The target is the pilus assembly protein PilP from Rhodobacterales, possibly a single domain of it.

Target sequence: MTQMNAGGTTPPNVASKATTRVPMSKNRPMVIGIFGPENDLTALVRLPGGKTTKVQRGERLTGKQVVRIDSEGLVLARGGREERLALP

Starting nanobody, numbered sequentially along the chain: QVQLQESGGGLVQPGGSLRLSCAASGRPLSLYTASWFRQAPGKEREFVAVAFRGIDITFYADSVQGRFTVSRDDAKNTVYLQMNSLKPEDTAVYYCAINPRNSATERGAYWGQGTQVTVSA

All structures and effects described here are model predictions, and none has been tested experimentally.

Which tag fits the variant with F to Y at binder position 52, in CDR2: better, worse or tie?

Prediction: Much worse. F52 rests against the target's G33, I34 and F35, whereas the tyrosine variant cannot be placed reliably on the target. The added hydroxyl may be hard to accommodate in this largely nonpolar spot. F52 stays.

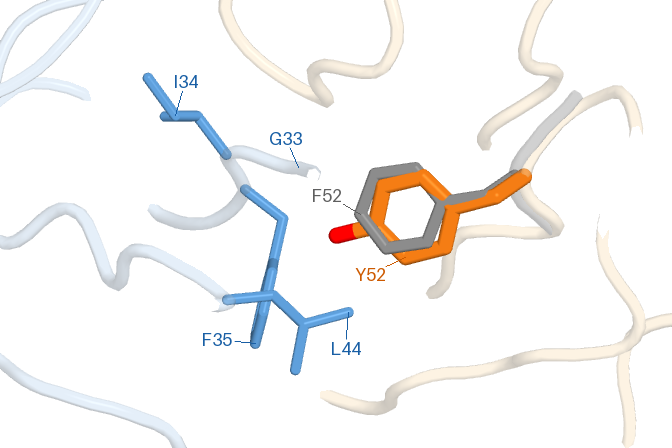
F to Y at position 52, laid onto the earlier pose near target G33, I34, F35 and L44, with the old side chain gray, the new one orange and target residues blue. Dashes in these pictures mark polar contacts in a single prediction; the discussion ignores those that don't recur across predictions.

Is binding worse or better with T to Y at position 105, in CDR3?

Prediction: Worse. T105 lies against the target's L41 and S71. Tyrosine keeps both and also reaches E38, so lost contacts do not explain the decline. The site may prefer a small side chain.

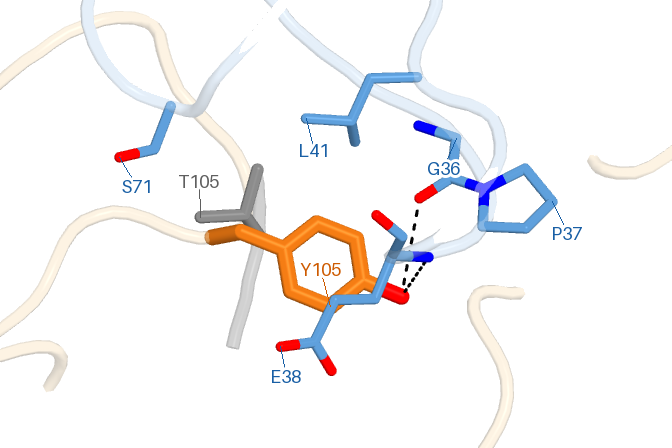
T to Y at position 105 near target E38, L41 and S71, with the old binder laid onto the new pose.

Do F to L at position 52 and S to T at position 103, in CDR3, together improve, impair or maintain binding?

Prediction: They likely impair it greatly. L52 leaves the target's G33 to F35 stretch and only grazes L44, while the hydrogen bond from position 103 moves from the target backbone at S71 to that at I34. Binder D62 gains a salt bridge with target K54, but binder I57, N102 and T105 each give up a contact. Losing the aromatic ring is a plausible cause, though the replacements are not separated.

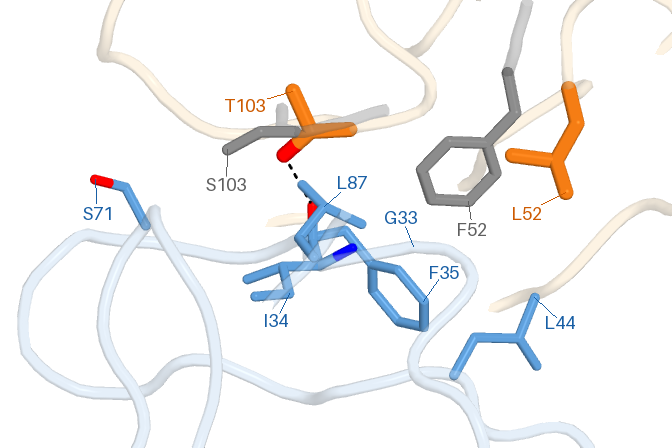
F to L at position 52 and S to T at position 103, with target G33, I34, F35, L44 and S71.

Is the variant with T to L at position 105 expected to bind more strongly?

Prediction: No, it appears to bind more weakly. Leucine keeps target S71 but trades L41 for I34 and F35. Binder F52 loses its contact with I34, and binder S103 its hydrogen bond to S71. As with tyrosine, a larger residue seems to fit less well than threonine.

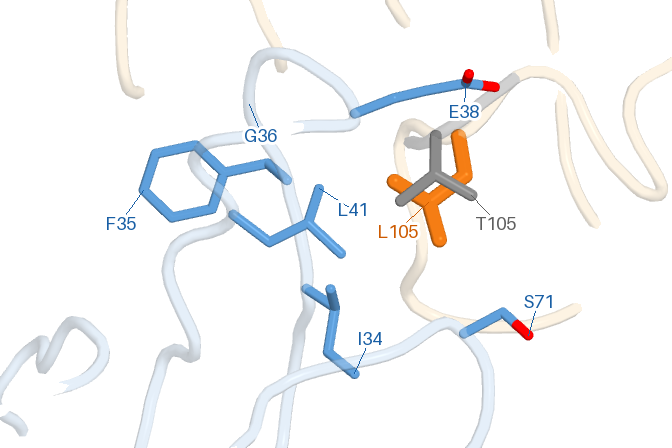
T to L at position 105, with target I34, F35, L41 and S71.

How does the variant with V to L at position 50 and F to L at position 52, both in CDR2, rate: better, worse or tie?

Prediction: Much worse. V50 and F52 both press on target F35, but the leucines merely brush L44 and I32, respectively. The binder shifts, and N102 loses its hydrogen bond to target I32. Both variants containing L52 fare badly, which suggests a need for the ring, although neither tests that replacement alone.

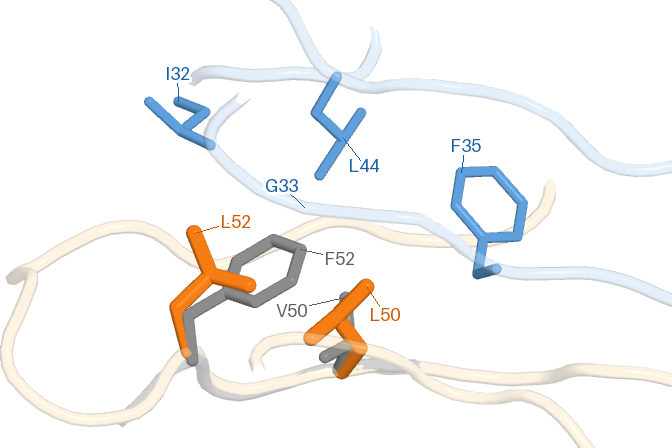
V to L at position 50 and F to L at position 52 near target I32, G33, F35 and L44, with the old binder laid onto the new pose.

Does I to L at position 55, in CDR2, make binding worse or better?

Prediction: Neither; it is about unchanged. I55 only skims target I32, and leucine settles against it more fully. This exchange of similar hydrophobic residues brings no clear benefit, so I55 stays.

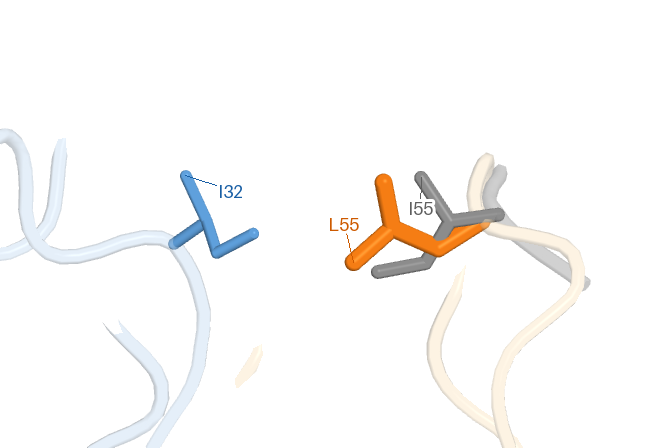
I to L at position 55, beside target I32.

What is the likely effect of L to T at position 31, in CDR1, with R to L at position 101, in CDR3?

Prediction: Binding likely improves. Position 31 has no lasting contact with the target before or after. R101 lies against target L87 and hydrogen-bonds to its backbone, while L101 gives up that bond and sits against both L87 and E72. A compact nonpolar side chain may suit this patch, but the gain cannot be assigned to either replacement. Both enter the working design.

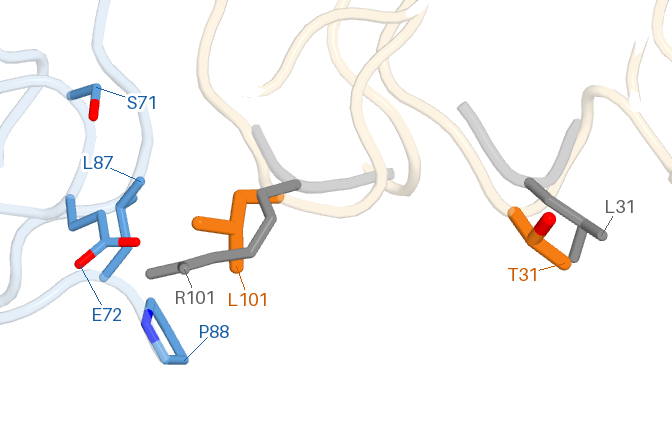
R to L at position 101 and L to T at position 31, with target S71, E72, L87 and P88.

Does the variant with E to L at position 106, in CDR3, bind more strongly in the model?

Prediction: Yes, it appears to. E106 lies against target E38 and hydrogen-bonds to it through the binder's backbone, which puts two negative charges close together. Leucine keeps the packing without the hydrogen bond, and relief of charge repulsion probably explains the gain. L106 joins the working design.

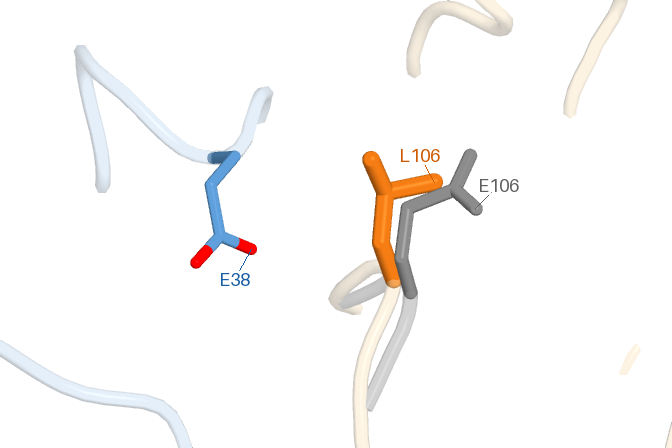
E to L at position 106, beside target E38.

Is the variant with R to N at position 107, in CDR3, better, worse or tied?

Prediction: A tie. In the working design, R107 forms a salt bridge with target E38, whereas asparagine makes only glancing contact with E38 and S71. The bridge apparently adds little, as often happens when water competes for charged groups. R107 stays.

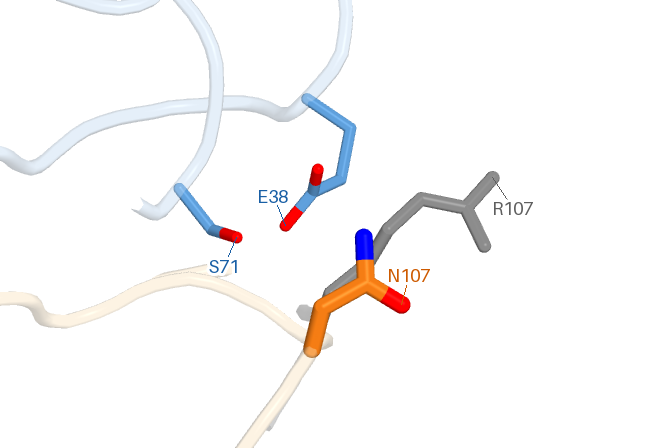
R to N at position 107, with target E38 and S71.

Is binding worse or better with F to Y at position 59, in CDR2?

Prediction: Neither; it stays about the same. Both rings lie against the target's F35, L44 and K54. Unlike position 52, this site seems to accommodate a hydroxyl, though it gains nothing from one. F59 stays.

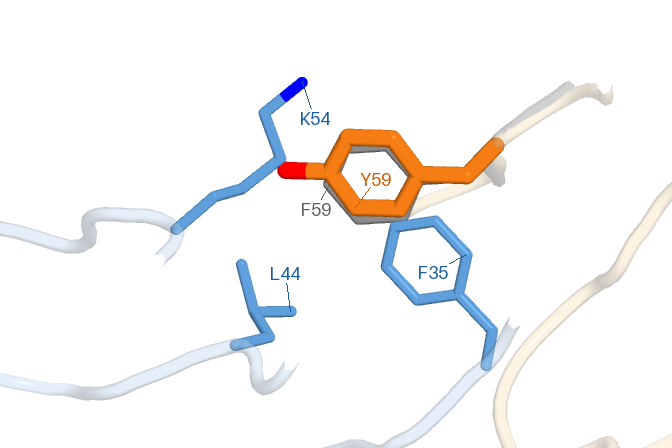
F to Y at position 59, with target F35, L44 and K54.

Do S to V at position 103 and L to Q at position 106 together improve, impair or maintain binding?

Prediction: They likely impair it. Valine cannot make serine's hydrogen bond to the backbone of target S71, and only brushes I34, S71 and L87. Glutamine makes less contact with target E38 than leucine does. The binder shifts, and its F52, L101 and T105 each lose a contact. Either replacement could be responsible.

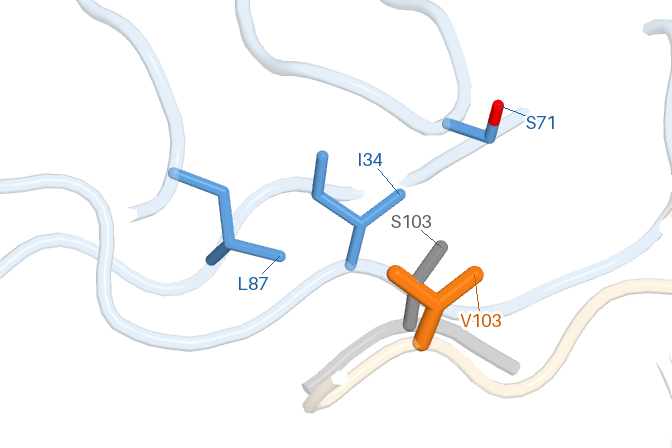
S to V at position 103, with target I34, S71 and L87.

Is the variant with N to P at position 102, in CDR3, expected to bind more strongly?

Prediction: No, it appears weaker. The N102 side chain hydrogen-bonds to the backbone of target I32, while its main chain pairs with I34. Proline keeps the main-chain bond and rests on I32 and L87, but has no polar side chain to offer. Binder F52 also loses contact with I34. Nonpolar packing seems a poor substitute for the asparagine's hydrogen bond.

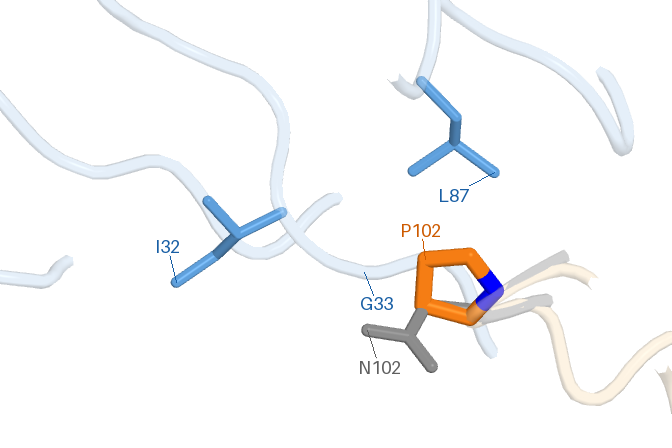
N to P at position 102, with target I32, G33 and L87.

Which tag fits the variant with I to E at position 55 and F to I at position 59: better, worse or tie?

Prediction: Tie. Position 55 exchanges a light touch on target I32 for a salt bridge with R46, while I59 keeps target F35 but no longer reaches L44 or K54. Binder V50 loses F35, and target I34 meets binder T105 instead of F52. Gains and losses may cancel, or both replacements may matter little. Neither is kept.

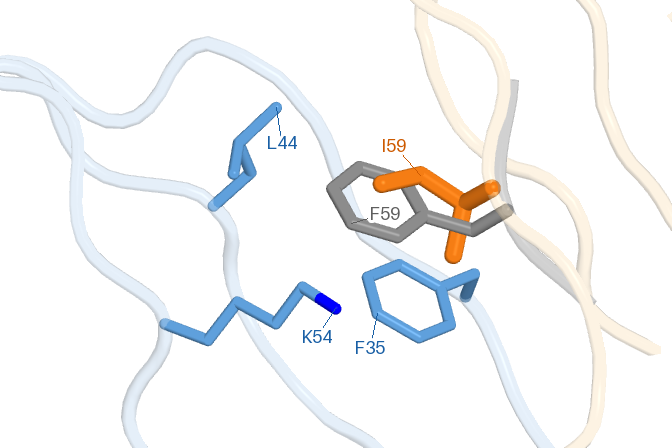
F to I at position 59, with target F35, L44 and K54.

Does L to F at position 101 make binding worse or better?

Prediction: Worse. In the working design, L101 sits against target E72. Phenylalanine loses that contact and only skims L87 and P88. Being hydrophobic is apparently not enough here, and the rigid ring may fit less well than leucine.

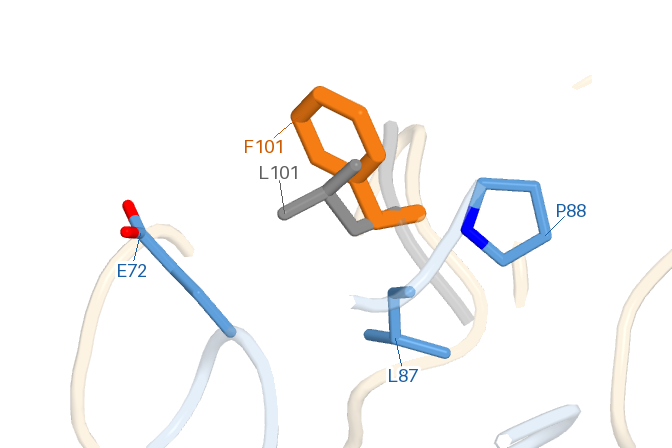
L to F at position 101, with target E72, L87 and P88.

What is the likely effect of L to P at position 101 with N to F at position 102?

Prediction: Binding is likely much impaired. P101 loses target E72 and finds no stable partner. F102 lies against the target's I32, L87 and P88 and keeps the main-chain bond with I34, but the side-chain bond to I32 is gone. The binder shifts, and its S103 and T105 lose their contacts with target S71. Proline may distort the loop, although its effect cannot be separated from the loss of asparagine.

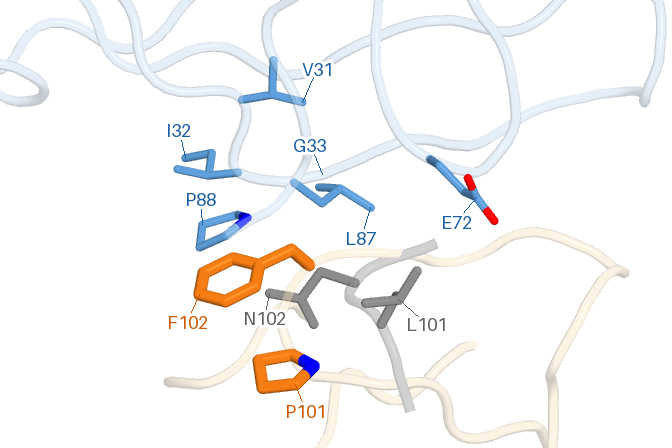
L to P at position 101 and N to F at position 102, with target I32, E72, L87 and P88.

Does the variant with F to W at position 52 bind more strongly in the model?

Prediction: No, it appears comparable. Tryptophan covers the same G33, I34 and F35 on the target, while binder I55 gains contact with I32 and binder T105 with I34. The site evidently has room for a larger aromatic, so size alone is unlikely to explain the tyrosine result. F52 stays.

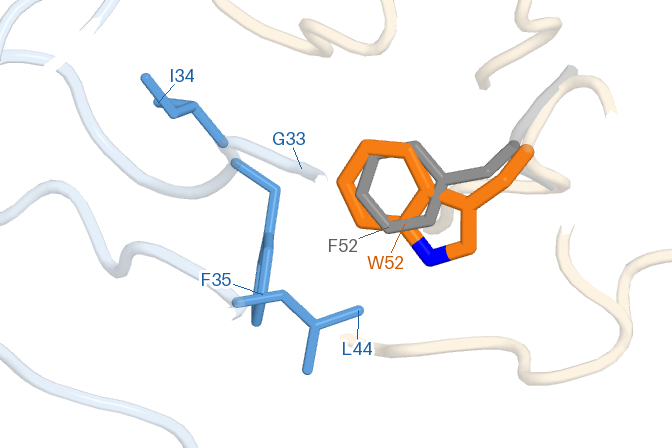
F to W at position 52, with target G33, I34, F35 and L44.

How does the variant with I to K at position 57, in CDR2, rate: better, worse or tie?

Prediction: Better. I57 rests on target L44, whereas lysine has no persistent contact with the target. Binder I55 now packs against I32, and binder A104 loses a main-chain hydrogen bond with G36. These contacts do not readily explain the gain. K57 joins the working design.

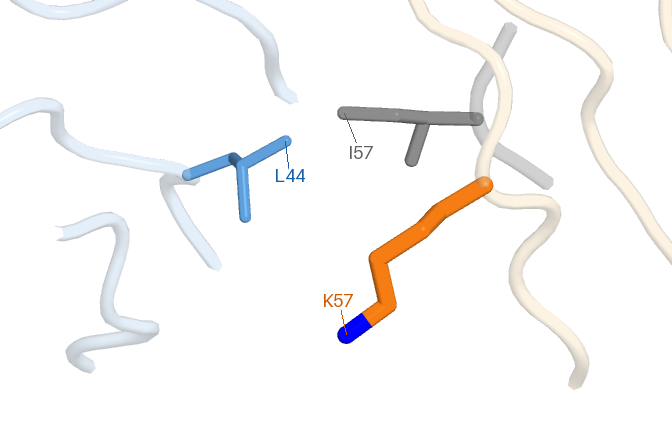
I to K at position 57, near target L44.

Is binding worse or better with F to Y at position 52, now that the working design carries T31, K57, L101 and L106?

Prediction: Much worse. F52 here lies against the target's G33, I34, F35 and L44. Tyrosine hydrogen-bonds to the backbone of I34, but retains packing only with G33. Satisfying the hydroxyl seems to come at the expense of the ring's nonpolar contacts, and the outcome matches that in the starting design.

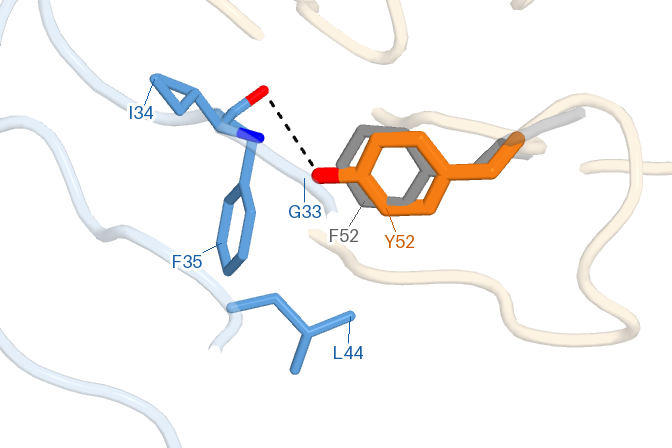
F to Y at position 52, with target G33, I34, F35 and L44.

The best design overall carries L to T at position 31, I to K at position 57, R to L at position 101 and E to L at position 106. It is predicted to bind far better than the starting nanobody, with a confidently modelled interface.

Its sequence is: QVQLQESGGGLVQPGGSLRLSCAASGRPLSTYTASWFRQAPGKEREFVAVAFRGIDKTFYADSVQGRFTVSRDDAKNTVYLQMNSLKPEDTAVYYCAINPLNSATLRGAYWGQGTQVTVSA

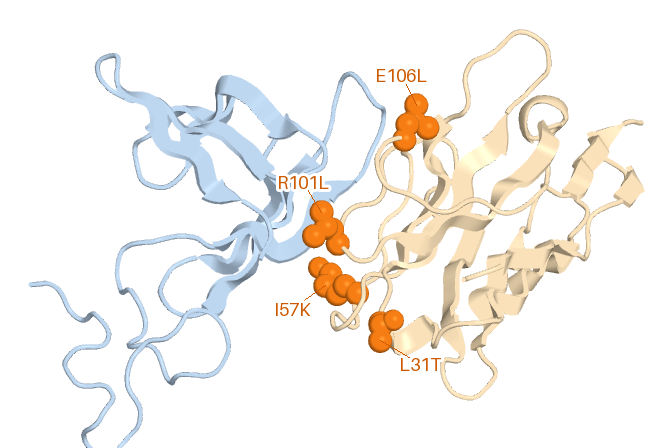
The whole final complex, with the target pale blue, the binder pale orange and side chains that differ from the start as orange spheres.

The predictions favor a binder that covers the target's I32 to G36 stretch with both nonpolar packing and hydrogen bonds. Binder F47, V50, F52, F59 and A104 surround target F35. Position 52 is best served by phenylalanine or tryptophan, while position 59 also accepts tyrosine, or isoleucine when paired with E55. In CDR3, the main chains of N102 and A104 pair with target I34, and the small polar side chains of N102 and S103 bond to the target backbone at I32 and S71.

Around this core, the predictions favor threonine at position 105 against target L41 and S71, leucine at 101 against E72, and leucine at 106 beside E38. Lysine is preferred to isoleucine at 57 despite lacking a steady contact, and positions 55 and 107 appear tolerant. They argue against tyrosine at 52, bulky residues at 105, phenylalanine at 101, proline at 102 and a negative charge at 106. Leucine at 52, proline at 101, phenylalanine at 102 and replacements for S103 also look unfavorable, though these appear only in combination with other changes.